# Nanobody substitutions against an Armatimonas cysteine peptidase inhibitor

The target was an inhibitor of cysteine peptidase from Armatimonas, possibly one domain of the full protein. The site spanned several strands and adjoining loops, mixing nonpolar and charged side chains.

Target sequence: MQNKPRVITEADQGKEIKLRLGETFTIQLAANPTTGYSWYLLTGPAPWTPVSRKYVTDPHKPNLTGVGGKETFTFKAESVGGGFLRLLYLRGFEEKINTDKAFQVRIVVQK

Starting nanobody: QVQLQESGGGLVQPGGSLRLSCAASGTGKMSYFMGWYRQAPGKERELVASIGYFGEAKYAESVEGRFTISRDNVKNTLYLQMNSLKPEDTAMYYCRDFDTLSWGQGTQVTVSS

The predicted pose of the binder on its target:
């Protein structure tokens, strides 16, 4: 059986996550783009490569607006090593990088 | 460790174009979130454009439609294409790495009327 990608969420804030070389993993974070905020990858360079970003709205009644969802970032563990993976929840074009939310994990990639 | 070096500035006539580059030197790489700032004499440094890893570009109102930020994640290089330049674009231009909070040395853009 092929392994499913590891899923990292807010519950993993501040943790160390051990992965194998070549593993695909995701970070899923709560987001509400109707507020003008979205998640931005901050940290690099790293033993991983960002692959994609997508947003999926949470289940909701059809007549609701402003409903949040999940912003999903996909990565591939491309080399052995470790580093911090940080994201900031930012609104639009801001002159100072100040945020209401940040997300951080330490990723360790092993053979 | 990342050291940033801007290039591509110069003297240009109004309506002209320039392309600025910012490269990481040594063994460092740029972070996933980068920006261009400028500082005119006697003014504060102001954000001109920012870009995320997946190309999520944002611009100051004063340059939108005229400037284009881009990045090459393989070459580890940040660019600013400046078209339809105006005298008020005259400034020292800096790149910034928002993770390390590093600045480059700057490159001068002068638009002569």
């Amino acid at each position: 059986m092929q392994n499913k990608p590891r899923v990292i969420t807010e519950a993993d804030q501040g943790k160390e996550i051990k992965l194998r070389l070549g593993e695909t993993f995701t970070i899923q974070l709560a987001a509400n783009p109707t507020t003008g905020y979205s998640w931005y990858l901050l940290t690099g360079p790293a033993p991983w490569t960002p692959v994609s970003r997508k947003y999926v709205t949470d289940p909701h009644k059809p007549n609701l607006t402003g409903v949040g969802g999940k912003e999903t970032f996909t990565f591939k563990a491309e080399s052995v090593g470790g580093g911090f993976l940080r994201l900031l929840y930012l609104r639009g074009f801001e002159e100072k990088i100040n945020t209401d939310k940040a997300f951080q994990v330490r990723i360790v990639v092993q053979k | 460790q990342v050291q940033l070096q801007e290039s591509g500035g110069g003297l240009v006539q109004p309506g002209g174009s320039l392309r600025l580059s910012c490269a990481a030197s040594g063994t460092g790489k740029m972070s996933y979130f980068m920006g261009w700032y400028r500082q005119a004499p006697g003014k504060e440094r102001e954000l001109v454009a920012s870009i995320g890893y997946f190309g999520e570009a944002k611009y100051a109102e004063s340059v939108e439609g005229r400037f284009t930020i881009s990045r090459d994640n393989v070459k580890n290089t940040l660019y600013l294409q400046m078209n339809s330049l105006k005298p008020e674009d005259t400034a020292m231009y800096y790149c910034r790495d928002f993770d390390t909070l590093s600045w480059g040395q700057g490159t001068q853009v002068t638009v002569s009327s």

Every structure and outcome here was computed, and none was measured. Each step altered the template, meaning the best design so far. Substitutions always refer to the binder, and numbering is sequential along each chain.

## Step 1: F33L and F98Y

In the binder, F33 of CDR1 touched target Y40, L42 and L90, while F98 of CDR3 touched target I97. Predicted binding improved, and both substitutions entered the template. L33 retained only target Y40 and Y98 stayed against I97, so the contacts did not explain the gain.

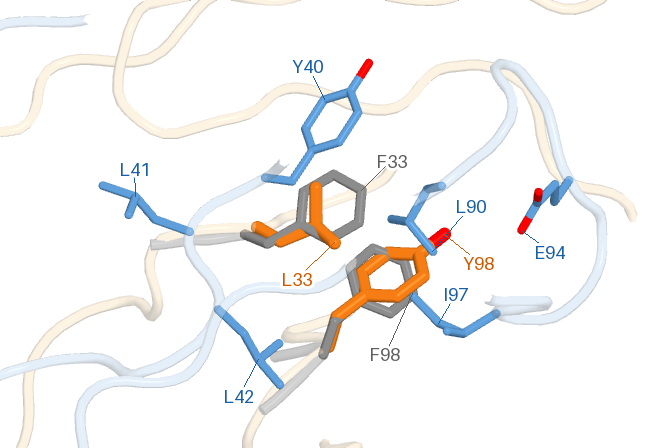
F33L and F98Y, with old side chains gray and new ones orange, beside target Y40, L42, L90 and I97 in blue. Here and below, any dashes link polar atoms that lie close in one sampled model; the text counts only contacts that most of the models share.

## Step 2: K29R and F54L

K29 in CDR1 met target P45, and F54 in CDR2 covered target L41, P50 through R53, and F73. By the model, this variant was far less likely to bind. It could not be placed reliably, perhaps because leucine could not cover the ring's broad patch.

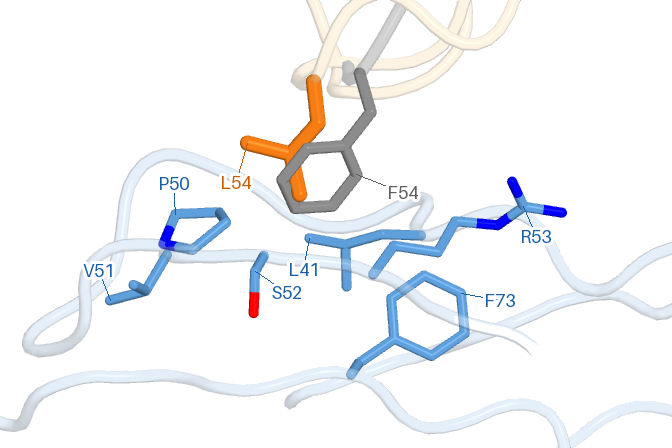
F54L with target L41, P50 through R53, and F73.

## Step 3: K29M and K58I

Two lysines were replaced: K29, against target P45, and CDR2's K58, against target G92 and F93. The predicted effect was negative. Both replacements kept the same neighbours, leaving lost positive charge as one possible cause.

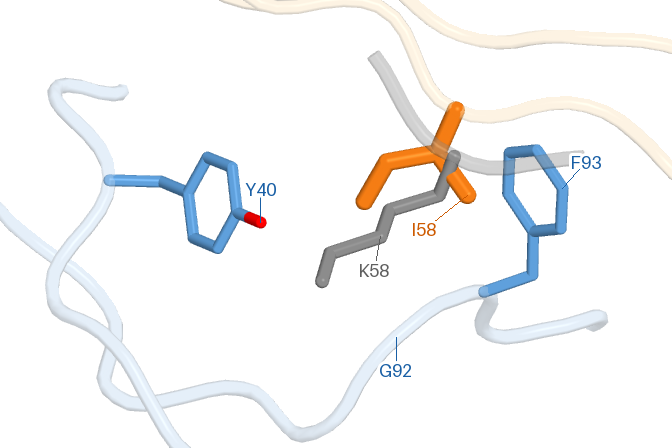
K58I beside target Y40, G92 and F93.

## Step 4: Y53L and Y98F

Y53 in CDR2 rested on target P50, and Y98 on target I97. Predicted binding fell sharply, and no dependable pose emerged. Aromatic rings stack well on proline, which may have made Y53 hard to replace, although Y98F could have contributed.

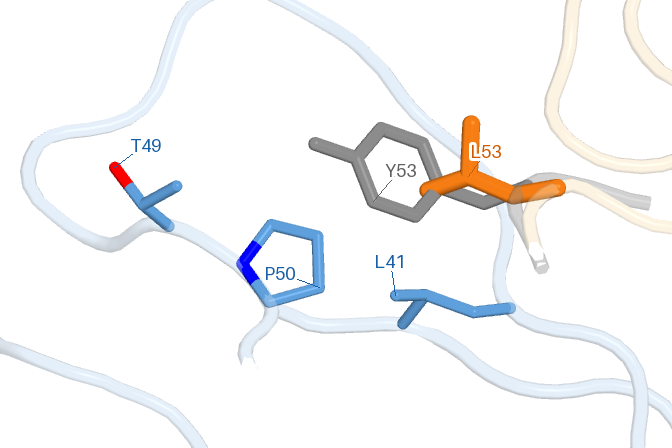
Y53L near target L41, T49 and P50.

## Step 5: Y32D and Y98T

Y32 in CDR1 lay across target L41 through G44 and P50, hydrogen bonding to W48 and the L42 backbone. Y98 touched target I97. The pair was predicted to be very harmful. The binder's position became uncertain, plausibly because small polar residues offered too little surface to these largely nonpolar patches.

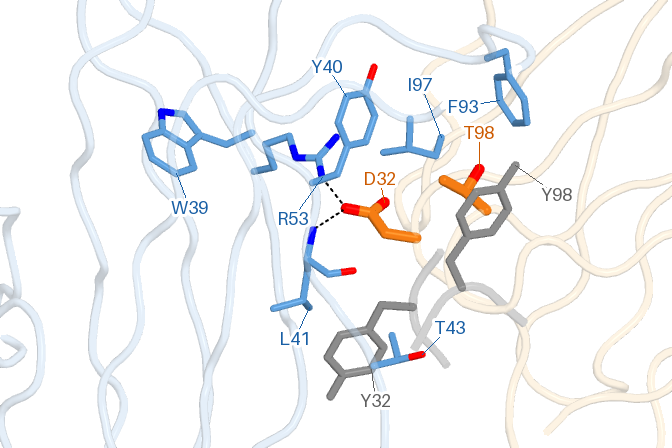
Y32D and Y98T with target Y40, L41, T43 and I97.

## Step 6: S50F and E56V

In CDR2, S50 had no lasting contact, while E56 touched target Y40 and formed a salt bridge with target R53. The substitutions were predicted to strengthen binding and were carried forward.

F50 reached target Y40, L90, R91 and I97. V56 stayed against target Y40 and R53, its backbone hydrogen bonding to Y40. The binder shifted: framework L47 left target F93 for K96, I97 and a backbone hydrogen bond with E95, while binder Y32 lost its hydrogen bonds. Burying the new ring probably helped outweigh the lost polar interactions.

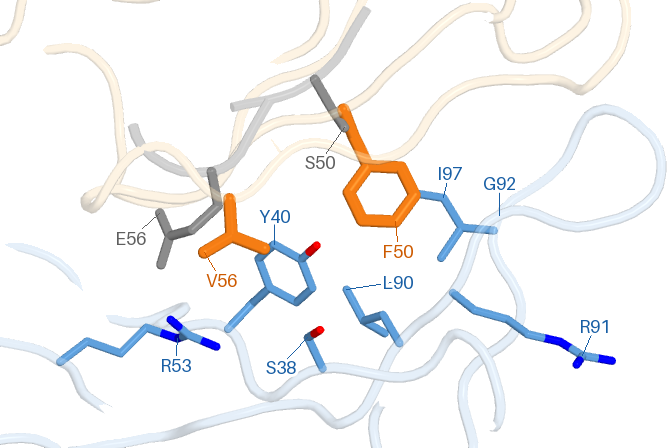
S50F and E56V among target Y40, R53, L90, R91 and I97.

## Step 7: G28S and D99L

G28 in CDR1 had no steady partner, and D99 in CDR3 only grazed target L42 through G44. The predicted effect was positive, making this the new template. L99 settled against target L42, while S28 remained unengaged. Pairing leucine with leucine seemed the likelier benefit, though it was not tested alone.

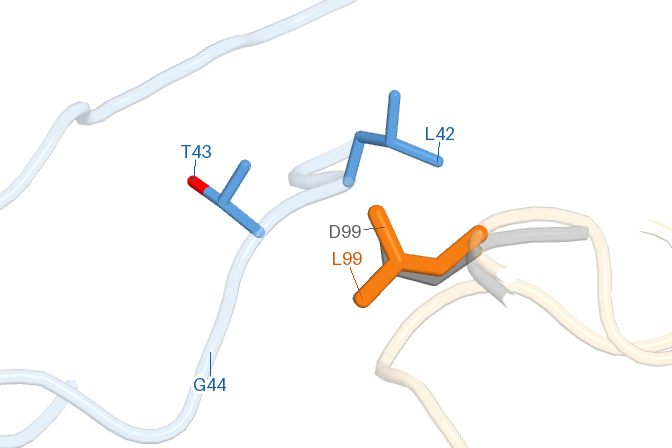
D99L beside target L42, T43 and G44.

## Step 8: F50S and G52A

F50 lay against target Y40, L90, R91 and I97, and CDR2's G52 brushed target Y40. Predicted binding was greatly reduced. A52 met target Y40, but S50 merely skimmed F93, and the binder moved, breaking L47's backbone bond to target E95. An added methyl group apparently could not offset a missing ring.

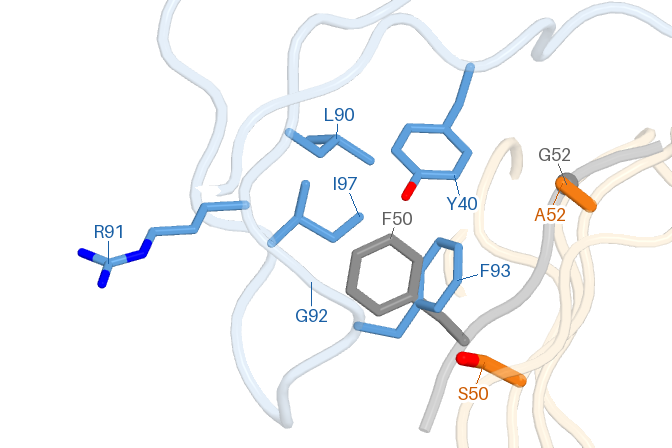
F50S and G52A with target Y40, L90, F93 and I97.

## Step 9: Y53V and Y98R

These tyrosines contacted target P50 and I97, respectively. Replacing them was predicted to weaken binding severely. V53 made only glancing contact with target L41, as did R98 with target E94, E95 and I97. The nearby glutamates seemingly offered arginine too little to repay the lost packing.

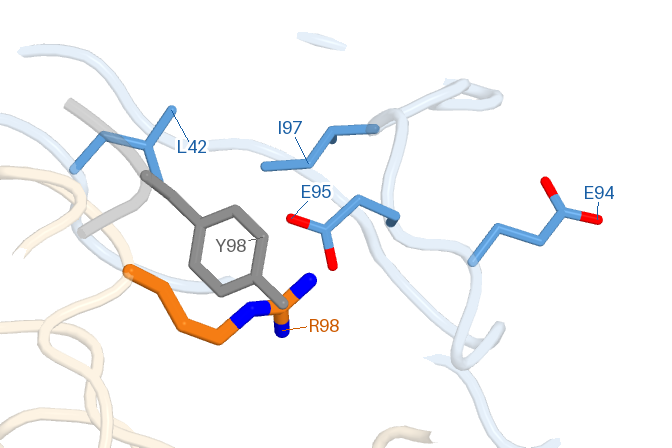
Y98R near target E94, E95 and I97.

## Step 10: V56W and Y98D

V56 sat against target Y40 and R53, and Y98 against target I97. The model judged binding much less likely and found no convincing arrangement. Tryptophan may have been too bulky, and aspartate was probably a poor partner for isoleucine.

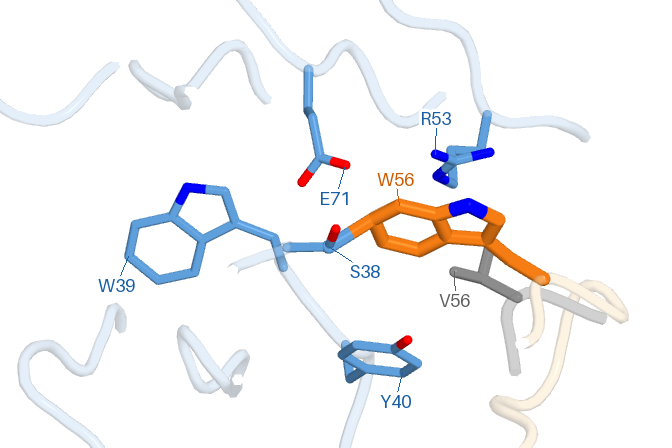
V56W beside target S38, Y40 and R53.

## Step 11: F50S and L99D

These reversions removed F50 from the patch around target Y40 and L90, and L99 from target L42. The predicted effect was strongly negative. In a shifted pose, S50 hydrogen bonded to the target G92 backbone and D99 scarcely reached T43, apparently a poor exchange for buried nonpolar surface.

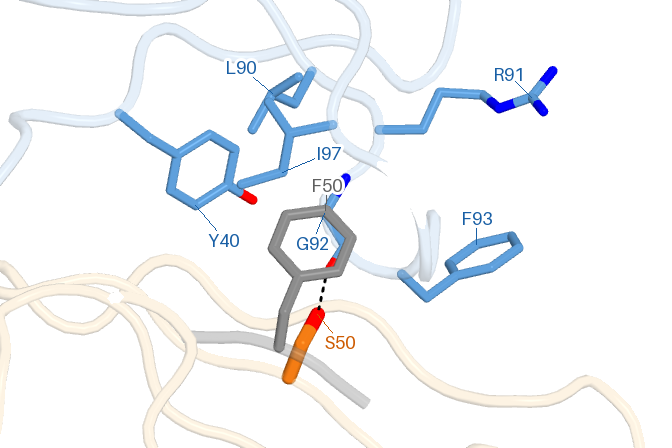
F50S with target Y40, L90, G92 and I97.

## Step 12: F50S and V56S

F50 and V56 shared target Y40, with F50 also reaching L90, R91 and I97, and V56 reaching R53. Predicted binding dropped steeply. Both serines made only faint contacts, suggesting that they were too small and polar to cover this surface.

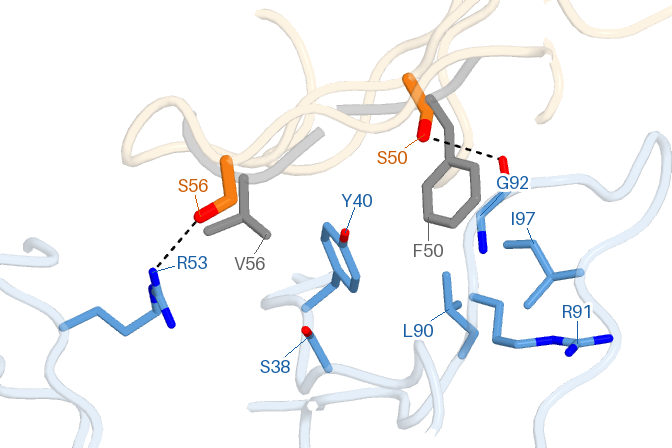
F50S and V56S among target Y40, R53, L90 and G92.

## Step 13: Y32W and Y53G

Y32 spanned target L41 through G44 and shared target P50 with binder Y53. The substitutions were predicted to be highly harmful. W32 gained hydrogen bonds to the target backbone at L42 and T43, but G53 lost P50. The missing ring or a more flexible CDR2 may have outweighed those bonds.

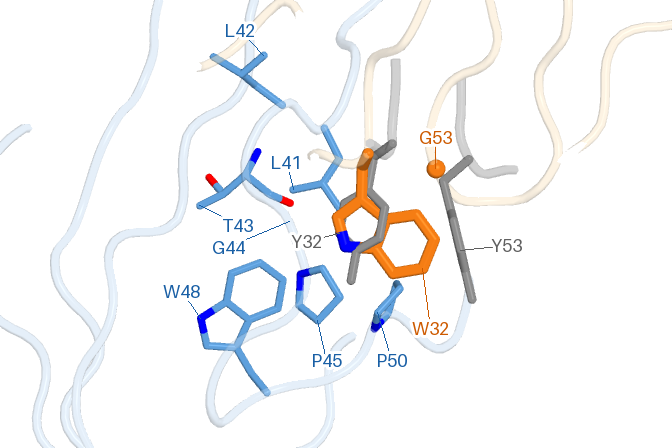
Y32W and Y53G with target L41 through P45, W48 and P50.

## Step 14: V56S and T100S

V56 touched target Y40 and R53, whereas T100 in CDR3 had no consistent contact. Predicted binding was reduced. S56 kept target Y40 but lost R53, and S100 stayed clear, so thinner packing at position 56 was the likelier cause.

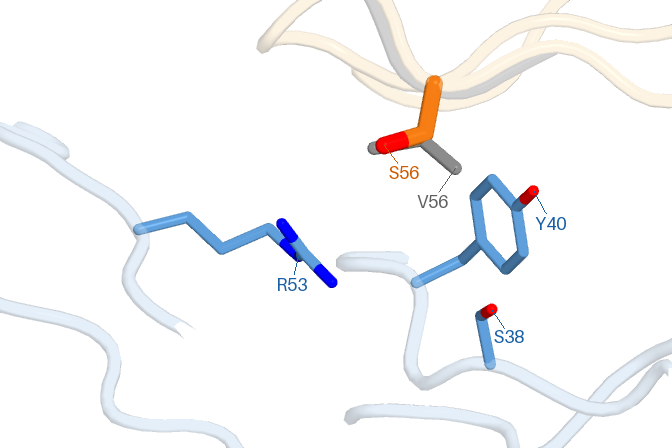
V56S near target S38, Y40 and R53.

## Step 15: Y32R and F50Y

Y32 covered target L41 through G44 and P50, while F50 met target Y40, L90, R91 and I97. By the model, binding became far less likely. R32 kept its neighbours and bonded to the target T43 backbone, but Y50 traded target L90 and R91 for F93. The added hydroxyl or the new charge may have been costly to bury.

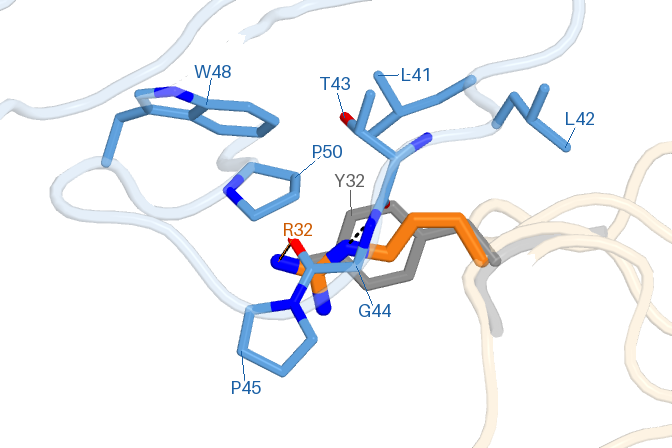
Y32R beside target L41 through G44 and P50.

## Step 16: Y53W and K58I

Y53 rested on target P50. K58, in this template, touched target Y40 and hydrogen bonded to S38 and the G36 backbone. The pair was predicted to weaken binding greatly. W53 retained target P50, and I58 met Y40 and R91, but isoleucine's side chain could not make those bonds, a likely part of the cost.

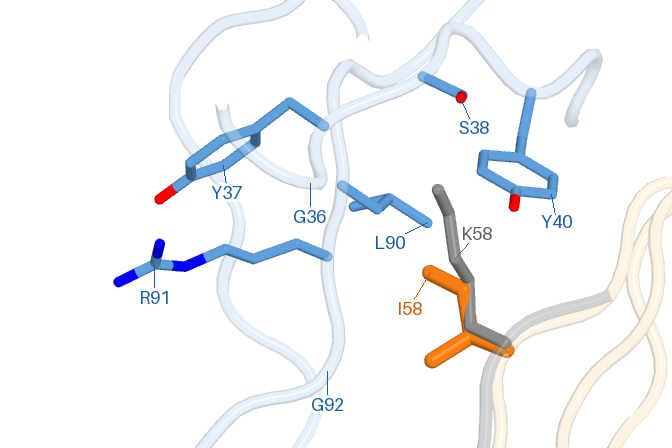
K58I with target G36, S38, Y40 and R91.

## Step 17: Y32F and F50W

Y32 lay along target L41 through G44, and F50 against target Y40, L90, R91 and I97. The predicted effect was large and negative. F32 exchanged target L42 for W48, W50 lost target Y40 and I97, and binder L47 lost its backbone bond. The larger ring possibly could not seat as phenylalanine had.

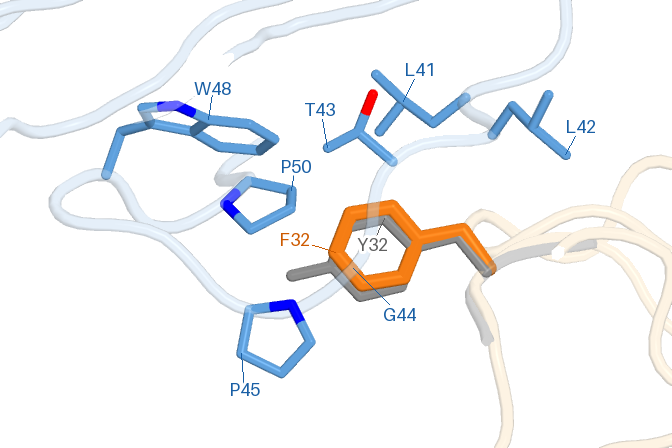
Y32F near target L41 through G44, W48 and P50.

## Step 18: L33M and F54V

L33 now touched target Y40, L42 and L90, while F54 covered target P50 through R53 and F73. Predicted binding was much reduced, with no trustworthy pose. As in step 2, losing the ring at 54 was a plausible cause, though again not isolated.

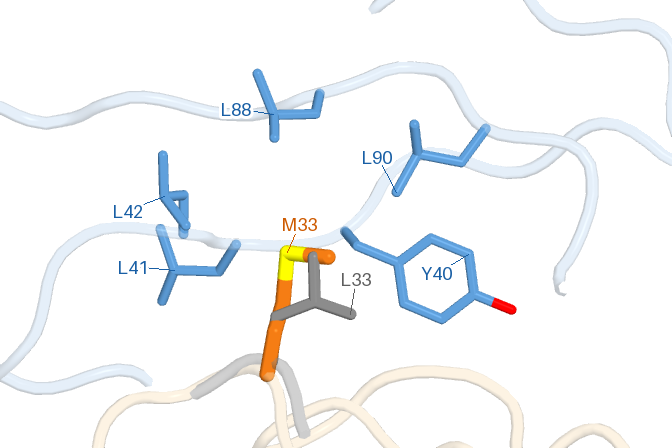
L33M among target Y40, L42, L88 and L90.

## Step 19: L33F and L99F

Both leucines touched target L42, and L33 also met target Y40 and L90. Enlarging them was predicted to be harmful. F33 kept those partners and F99 added target T43 and G44, but binder F50 lost target L90, suggesting crowding.

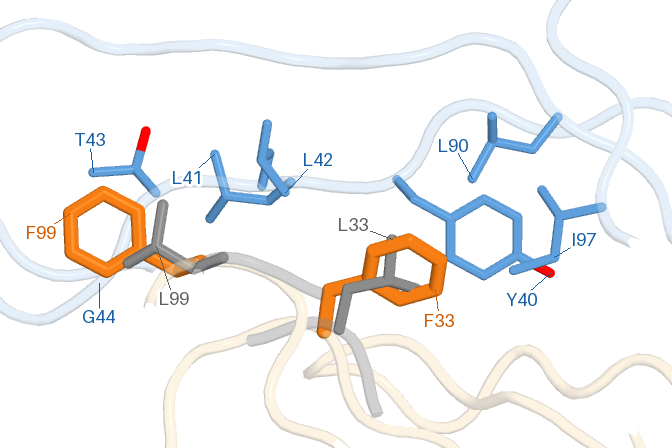
L33F and L99F with target Y40, L42, T43, G44 and L90.

## The final design and what the predictions favored

The best design was the template from step 7, carrying G28S, F33L, S50F, E56V, F98Y and D99L. By the model, it was far more likely to bind than the starting nanobody, and its interface was confidently predicted.

Final sequence: QVQLQESGGGLVQPGGSLRLSCAASGTSKMSYLMGWYRQAPGKERELVAFIGYFGVAKYAESVEGRFTISRDNVKNTLYLQMNSLKPEDTAMYYCRDYLTLSWGQGTQVTVSS

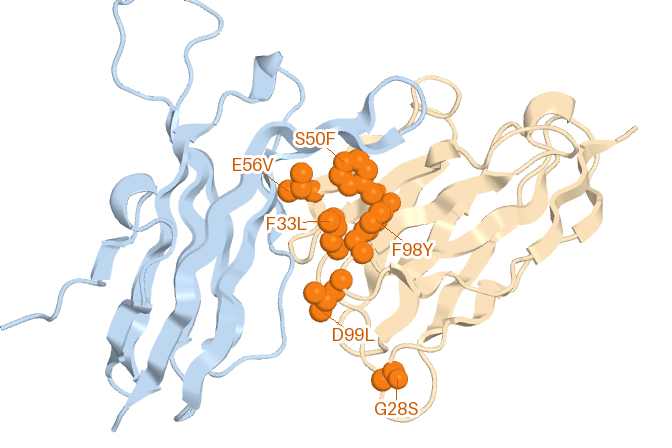
The final complex, with the target pale blue, the binder pale orange and side chains that differ from the start as orange spheres.

Because substitutions came in pairs, preferences at single positions remained inferences. The predictions favored a closely fitted nonpolar centre: binder F50 against target Y40, L90, R91 and I97, leucines at 33 and 99 against target L42, and valine at 56 against target Y40 and R53.

Around that centre they favored aromatic binder residues, with Y32 along target L41 through G44, Y53 on P50, F54 over P50 through R53 and F73, and Y98 on I97. Hydrogen bonds came from binder K58, to target G36 and S38, and from the binder L47 backbone, to target E95.

The predictions disfavored designs that removed those rings, put serine at 50 or 56, placed charge at 32, 98 or 99, or replaced K58 with isoleucine. Extra bulk was no remedy, since variants with tyrosine at 50, tryptophan at 32, 50, 53 or 56, or phenylalanines at both 33 and 99 all had reduced predicted binding.